Minibinder design against a Paenibacillus nucleotidyltransferase domain

The target was a polymerase beta nucleotidyltransferase domain-containing protein from Paenibacillus, possibly a single domain of it.

Target sequence: MNGLTPEEKTHIVRYLVRHFRAYSIILFGSAAQASLRQDSNVDIAYLTDSSPAPEIHTSVKKELEQLLCREVALVNFAQAAPFYKTQIVSGGKLLYDQRPLDRQYILKKALKDYVLQAQG

The site was mostly helical, with a stretch of strand alongside. The binder, a helical protein of 90 residues, met it mainly through its first helix.

Starting binder: MSKKEKKEKEEKNVEILRIGLLYLGINPDDEDIDEESEEYKEAMKSNSKKDLKLGLRVMKVLKRYRKGDKKAIKEMEKLAKEVIKMLENN

Structure prediction before any mutation:
């Protein structure tokens, strides 16, 4: 078992949409590469227009950790540092995508910055 | 070119290709995406047919690369340039 089950994926999506109004969700790290070990973190980035309260972020993270029986790194993509955005985009895969044009806009900006930095 | 520089360039091209697929809405580790796949049909709603055909070519080359086909390395370099142009044109 080196990947998330469909049921686990469905629960992640429901929690993040309900509590963060996420319009896209990106798995990255071990979960994206289907290389989860028993003690591996699940790394999840979400895209939203909302500004979730820190208490809600902490509560949702804790609930997901209980559901998945492992640590969860839960990241608001818009607030991530540029280096972290690059890691999410280059190593990630889509779990959920309700607004593809908004996702494309943000990902295009991240790729542009990556390419310019690598050339510069 | 040193062995280190060649490997770094190879890795950069892989990253560019993966970012391009994520931009298109195609998960880079899905094995056999084609024009009948639900993922492809969904991606058609937000991408030109030309760009999605590029995405399928990228998927095939990345699959060959993961299986150790060294000829894929040169093809990835060419495709990375096409992905960059796709993003510049959109």
């Amino acid at each position: 078992m080196n990947g998330l089950t469909p049921e686990e994926k469905t629960h992640i999506v429901r929690y993040l949409v309900r509590h963060f109004r996420a319009y896209s969700i990106i798995l990255f790290g071990s979960a994206a590469q289907a290389s989860l070990r028993q003690d591996s973190n699940v790394d999840i980035a979400y895209l939203t227009d909302s500004s979730p309260a820190p208490e809600i972020h902490t509560s949702v993270k804790k609930e997901l950790e209980q559901l998945l029986c492992r640590e969860v790194a839960l990241v608001n993509f818009a607030q991530a540092a540029p280096f972290y955005k690059t890691q999410i985009v280059s190593g990630g895969k889509l779990l959920y995508d309700q607004r593809p044009l908004d996702r494309q806009y943000i990902l295009k900006k991240a790729l542009k910055d990556y390419v310019l930095q690598a050339q510069g | 070119m040193s062995k280190k520089e060649k490997k770094e360039k190879e890795e950069k091209n892989v990253e560019i290709l993966r970012i391009g697929l994520l931009y298109l809405g195609i998960n880079p580790d899905d094995e056999d995406i084609d024009e009948e796949s639900e993922e492809y049909k969904e991606a058609m709603k937000s991408n030109s047919k030309k760009d999605l055909k590029l995405g399928l070519r990228v998927m095939k080359v990345l699959k060959r690369y993961r299986k150790g086909d060294k000829k894929a390395i040169k093809e990835m370099e060419k495709l990375a340039k096409e992905v960059i142009k796709m993003l510049e044109n959109n």

Every structure and binding outcome described here was computed, and none was measured. Each variant was made from the best design so far and compared with it, and all mutations were in the binder.

1. Arg18Tyr replaced a first-helix arginine that hydrogen-bonded to the backbone of target Ser90. With this mutation, predicted binding stayed about where it was, and arginine was retained. The tyrosine only grazed target Gln33 and Ser90. Packing shifted elsewhere along the interface, which may have offset the lost bond.

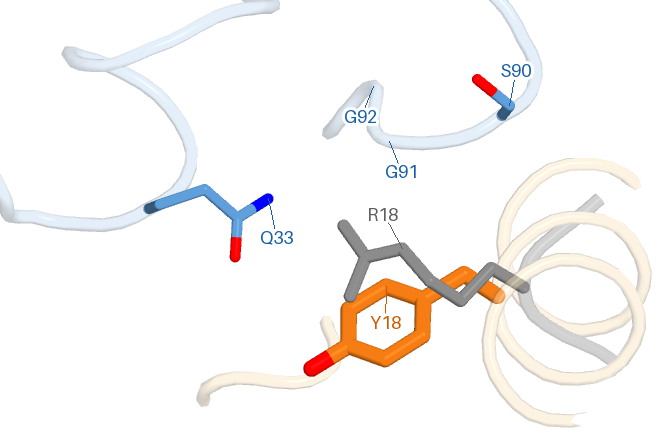
Arg18Tyr near target Gln33 and Ser90, with the old side chain in gray, the new one in orange and target residues in blue. These views use one predicted model apiece and draw its polar contacts as dashes; the text follows the consensus of the predictions, so the two can differ.

2. Glu15Tyr changed a first-helix glutamate that lay against target Ser90 and Tyr114 and hydrogen-bonded to the latter. Carrying it, the binder was predicted to attach more firmly, and this became the best design so far. The ring met target Thr86, Val89 and Tyr114, while binder Arg18 gained hydrogen bonds to the backbone of target Val89 and Gly92. Covering this partly nonpolar patch was probably worth more than the glutamate's bond.

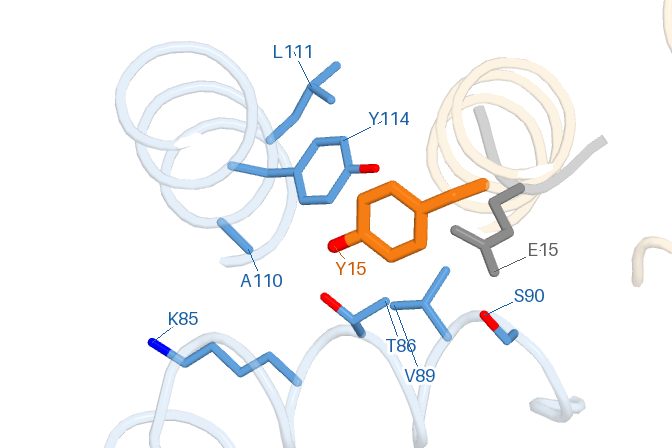
Glu15Tyr among target Thr86, Val89, Ser90 and Tyr114.

3. Leu22Ile+Ser46Phe altered the first and second helices. Leu22 had touched target Val89, and Ser46 target Pro100, with their backbones bonded to target Arg103 and Gln104 respectively. The modelled complex was looser than with the best design so far, and the pair was dropped. Ile22 kept its bond but traded target Val89 for Leu107, while Phe46 stayed on Pro100 without the Gln104 bond. Either change could have been responsible.

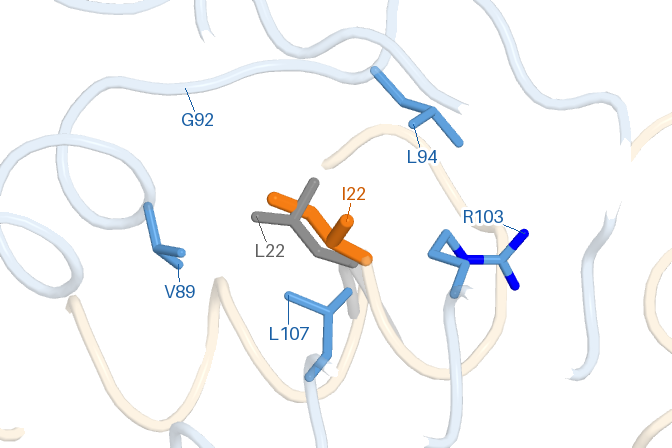
Leu22Ile with target Val89, Arg103 and Leu107.

4. Tyr15Met removed the ring resting on target Thr86, Val89 and Tyr114. Predicted binding got worse, so tyrosine stayed. Methionine reached target Ser90 and Tyr114 only, and binder Arg18 lost its bonds to target Val89 and Gly92. A flexible nonpolar chain apparently could not stand in for the broad ring.

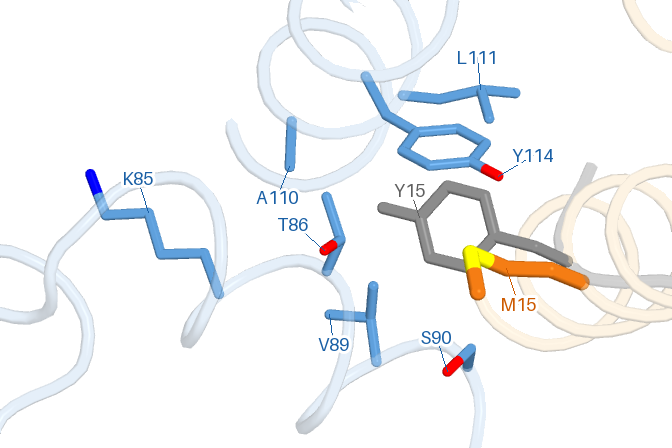
Tyr15Met beside target Thr86, Val89, Ser90 and Tyr114.

5. Lys12Leu+Tyr15Glu replaced a first-helix lysine lying against target Tyr114 and took the ring off target Thr86, Val89 and Tyr114. With both, the binder was expected to attach less firmly, and neither was kept. Leu12 touched target Tyr114 and Ala118, and Glu15 resumed its original contacts. Undoing the earlier gain at position 15 was a plausible cause, though the leucine's effect was not isolated.

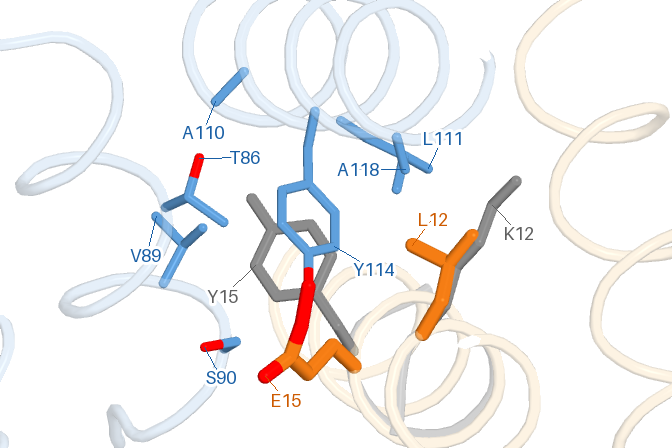
Lys12Leu+Tyr15Glu with target Thr86, Val89, Tyr114 and Ala118.

6. Arg18His exchanged the arginine that touched target Ser90 and bonded to the backbone of target Val89, Ser90 and Gly92. The complex was predicted to be tighter, and His18 joined Tyr15 in the best design so far. Histidine kept only the Ser90 bond but sat against both Val89 and Ser90, and binder Asp29 formed a salt bridge with target Lys93. Compact packing and the new charge pair may have outweighed the lost bonds.

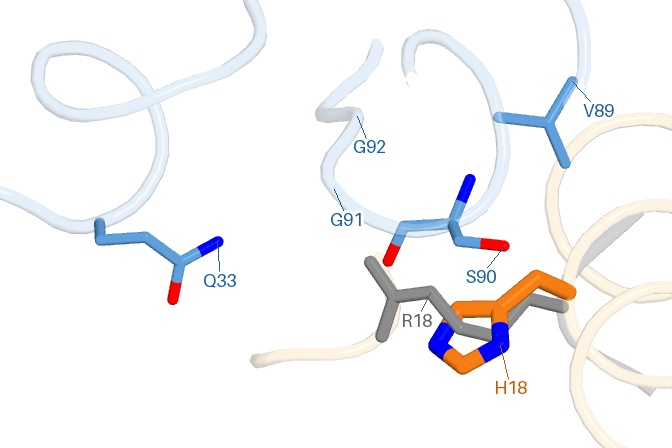
Arg18His next to target Val89, Ser90 and Gly92.

7. Lys12Tyr put a ring where lysine leaned on target Tyr114. Computed binding remained much as it was, and the mutation was left out. Tyrosine kept that contact and added target Ala118, but extra packing so near the end of the target chain seemed to be worth little.

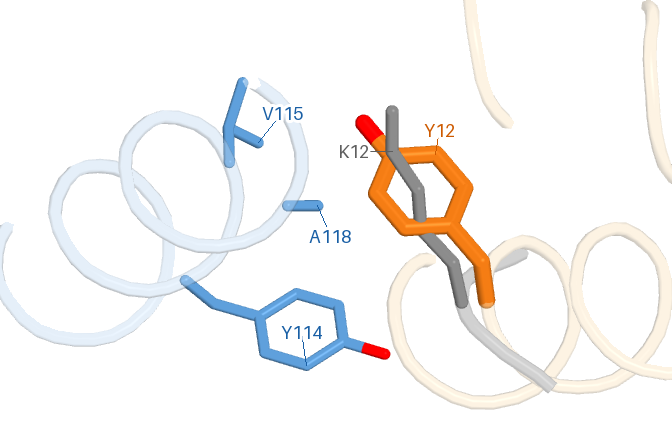
Lys12Tyr with target Tyr114, Val115 and Ala118.

8. Tyr23Leu+Ser46Ile changed two residues whose backbones bonded to target Gln104. Tyr23, in the first helix, also rested on Gln104 and bonded to target Arg103, while Ser46 touched target Pro100. Carrying the pair, the binder was predicted to attach far less firmly, and it was discarded. Leu23 kept its backbone bonds but packed against target Leu107 and Lys108, and Ile46 met target Pro100, Leu101 and Gln104. These contacts did not explain so large a loss, and neither mutation could be singled out.

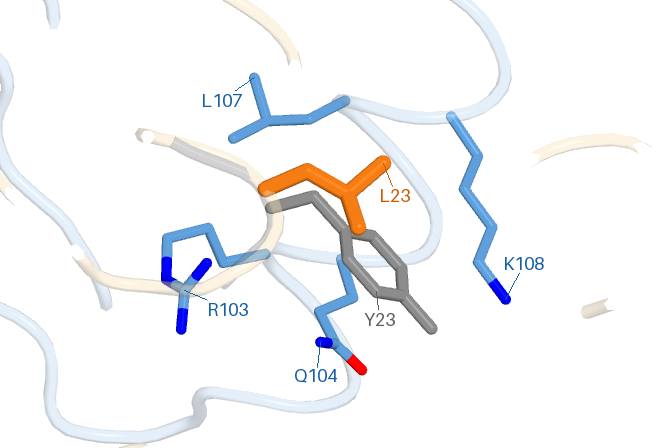
Tyr23Leu among target Arg103, Gln104, Leu107 and Lys108.

9. Tyr23Phe removed just the hydroxyl from the ring lying on target Gln104. The modelled complex was about as tight as with the best design so far, which kept its tyrosine. Phenylalanine preserved the packing and both backbone bonds and also reached target Lys108, suggesting that the hydroxyl contributed little.

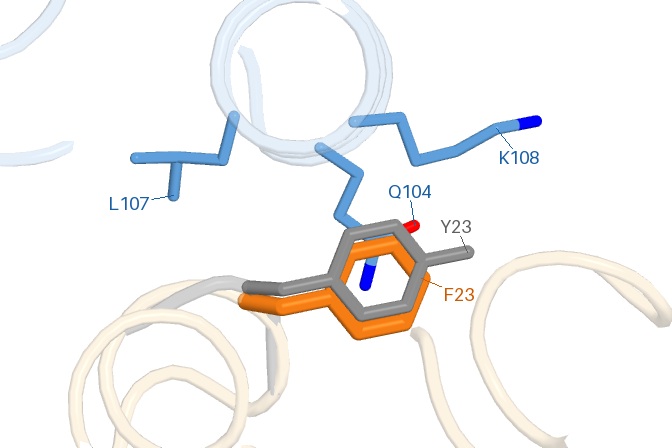
Tyr23Phe beside target Gln104, Leu107 and Lys108.

10. Leu22Tyr+Gly25Glu enlarged the leucine touching target Val89 and a loop glycine that only skimmed target Leu94 and Arg103. For this pair, predicted binding got far worse, and both were rejected. The binder could not be placed reliably on the target, so no new contacts could be read. A buried hydroxyl, an ill-placed charge or the loss of glycine's backbone freedom were all possible causes.

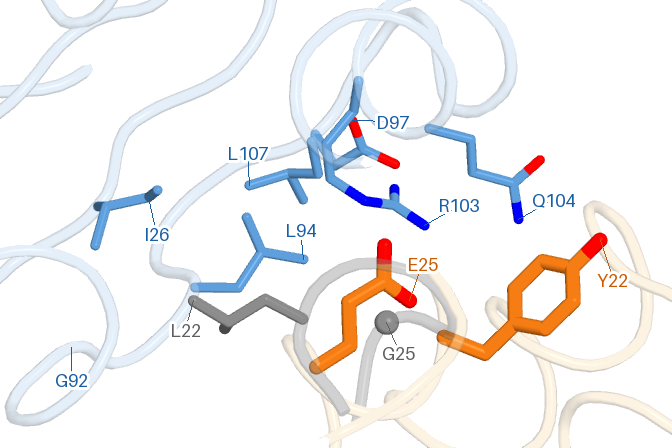
Leu22Tyr+Gly25Glu laid onto the earlier design's pose, near target Ile26, Leu94, Asp97 and Arg103.

11. Tyr23Arg swapped the ring on target Gln104 for a long, positive side chain. The binder was expected to hold far less firmly, and tyrosine remained. Arginine still bonded to target Arg103 and Gln104 and also touched Leu107, but binder His18 left target Val89 and binder Asp29 lost its salt bridge. A positive charge near target Arg103 and Lys108 may have unsettled the interface, as may the absence of the ring.

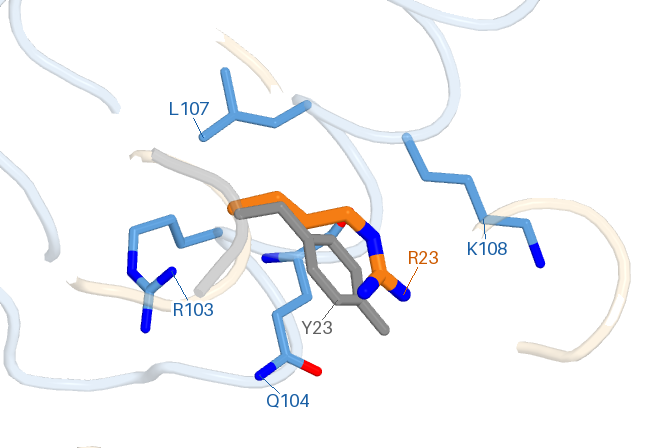
Tyr23Arg with target Arg103, Gln104, Leu107 and Lys108.

12. Leu24Met altered a residue at the end of the first helix that scarcely reached target Arg103. The predicted complex was essentially no different in strength, so leucine stayed. Methionine merely brushed target Arg103 and Gln104, and the position was probably too peripheral for the swap to matter.

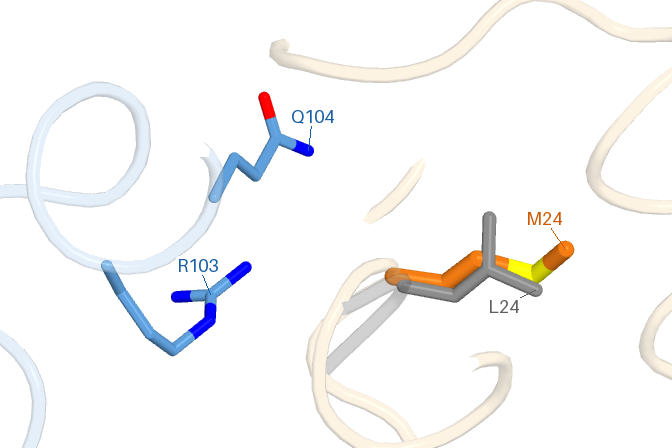
Leu24Met near target Arg103 and Gln104.

13. Tyr15Gln+His18Val replaced two rings, the first on target Thr86, Val89 and Tyr114 and the second on target Val89 and Ser90. Modelled binding got much worse, and the pair was set aside. Both new residues touched Ser90, and Gln15 bonded to Tyr114, but neither reached Val89 and the histidine's bond to the Ser90 backbone was gone. Uncovering Val89 was a likely contributor, although each mutation's share was unknown.

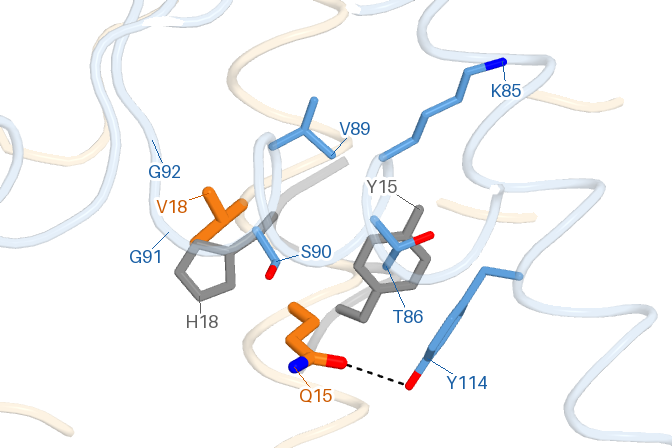
Tyr15Gln+His18Val with target Thr86, Val89, Ser90 and Tyr114.

14. Leu22Phe introduced a ring where leucine touched target Val89 and bonded through its backbone to target Arg103. The binder was predicted to attach with about equal firmness, and leucine was retained. Phenylalanine kept those contacts and added target Ile26, Gly92, Lys93 and Leu107, while binder Ser46 came off target Pro100. There appeared to be room for a ring, but the wider contact brought no clear benefit.

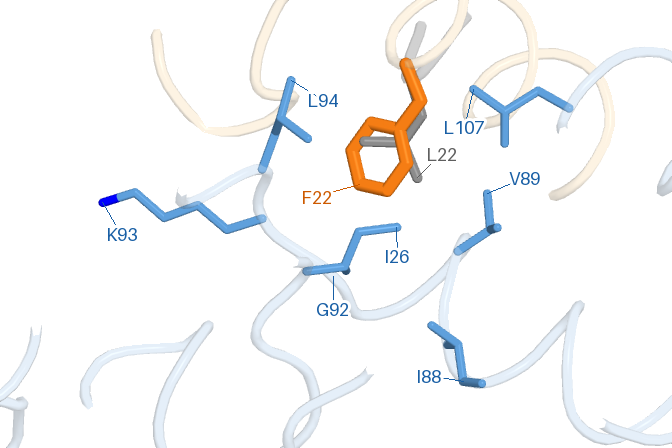
Leu22Phe among target Ile26, Val89, Gly92, Lys93 and Leu107.

15. Tyr15Leu put a branched aliphatic chain in place of the ring on target Thr86, Val89 and Tyr114. The computed complex was looser than with the best design so far, so tyrosine stayed. Leucine touched target Thr86, Ser90 and Tyr114 but missed Val89, and binder His18 lost its packing against Val89 and Ser90. As with methionine, being nonpolar seemed insufficient without the ring's reach.

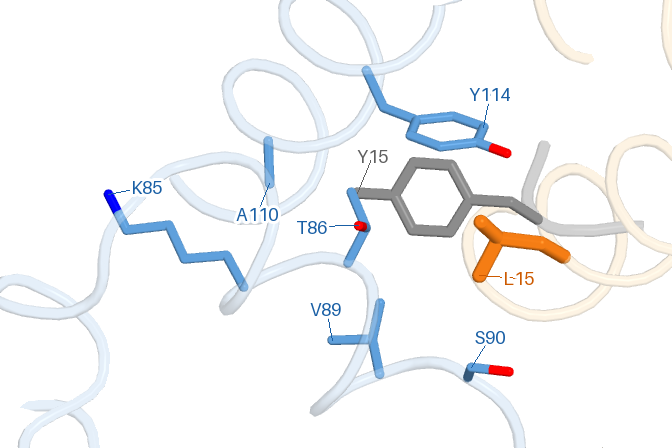
Tyr15Leu beside target Thr86, Val89, Ser90 and Tyr114.

16. Ser46Phe+Leu87Met changed the serine that touched target Pro100 and bonded to target Gln104, along with a fourth-helix leucine lying on target Lys108 and Leu111. Predicted binding got better, and both were carried forward. Phe46 contacted only Pro100 and Met87 only Leu111, while binder Ile19 gained target Leu107. A better nonpolar fit was possible, but the contacts did not clearly explain the gain. Phe46 had also appeared in the weaker third variant, and neither mutation was tested alone.

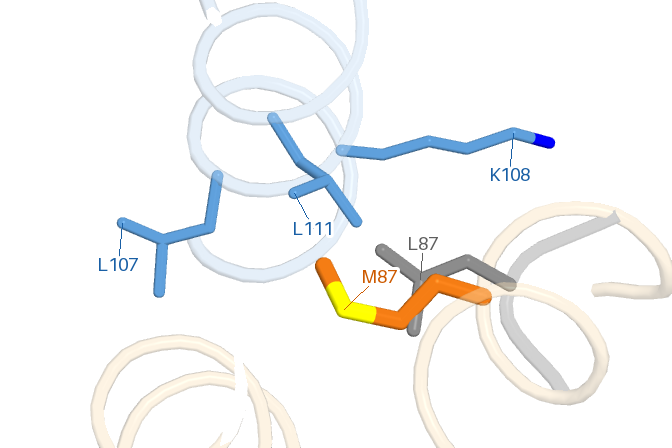
Leu87Met with target Leu107, Lys108 and Leu111.

The best design overall carried Glu15Tyr+Arg18His+Ser46Phe+Leu87Met. It was predicted to bind far better than the starting binder, and its interface was modelled with confidence.

Final binder: MSKKEKKEKEEKNVYILHIGLLYLGINPDDEDIDEESEEYKEAMKFNSKKDLKLGLRVMKVLKRYRKGDKKAIKEMEKLAKEVIKMMENN

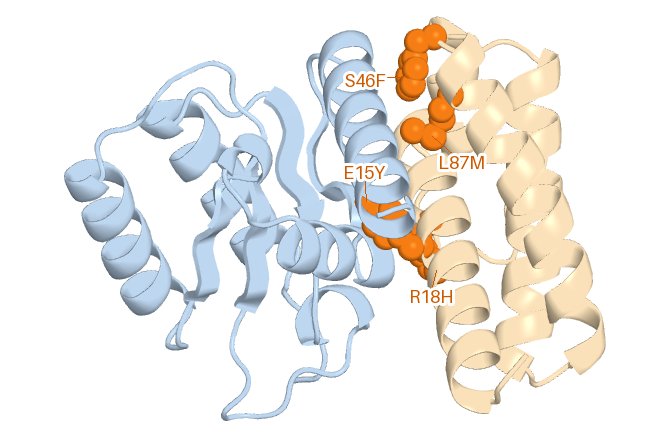
The whole final complex, with the target in pale blue, the binder in pale orange and the side chains that differ from the start as orange spheres.

The predictions favored a binder whose first helix covered target Val89, using Tyr15, His18, Ile19 and Leu22. Position 15 did best with tyrosine, the only residue tried there that spanned target Thr86, Val89 and Tyr114. At position 18, compact histidine beat arginine. Ile19, never varied, supplied nonpolar packing against target Leu107, Ala110 and Leu111. Position 22 accepted leucine or phenylalanine, and position 23 did best with tyrosine or phenylalanine against target Gln104.

Around that core, binder Asn27 bonded to the backbone of target Leu94, Asp29 paired with target Lys93, and Asn47 and Asn90 bonded to target Gln104 and Lys108 respectively, though none was tested by mutation. Phe46 on target Pro100 and Met87 on target Leu111 were favored as a pair, while single changes at binder positions 12 and 24 offered little. The predictions argued against smaller, nonaromatic residues at position 15, arginine at 23, and the combinations Leu22Ile+Ser46Phe, Tyr23Leu+Ser46Ile, Leu22Tyr+Gly25Glu and Tyr15Gln+His18Val.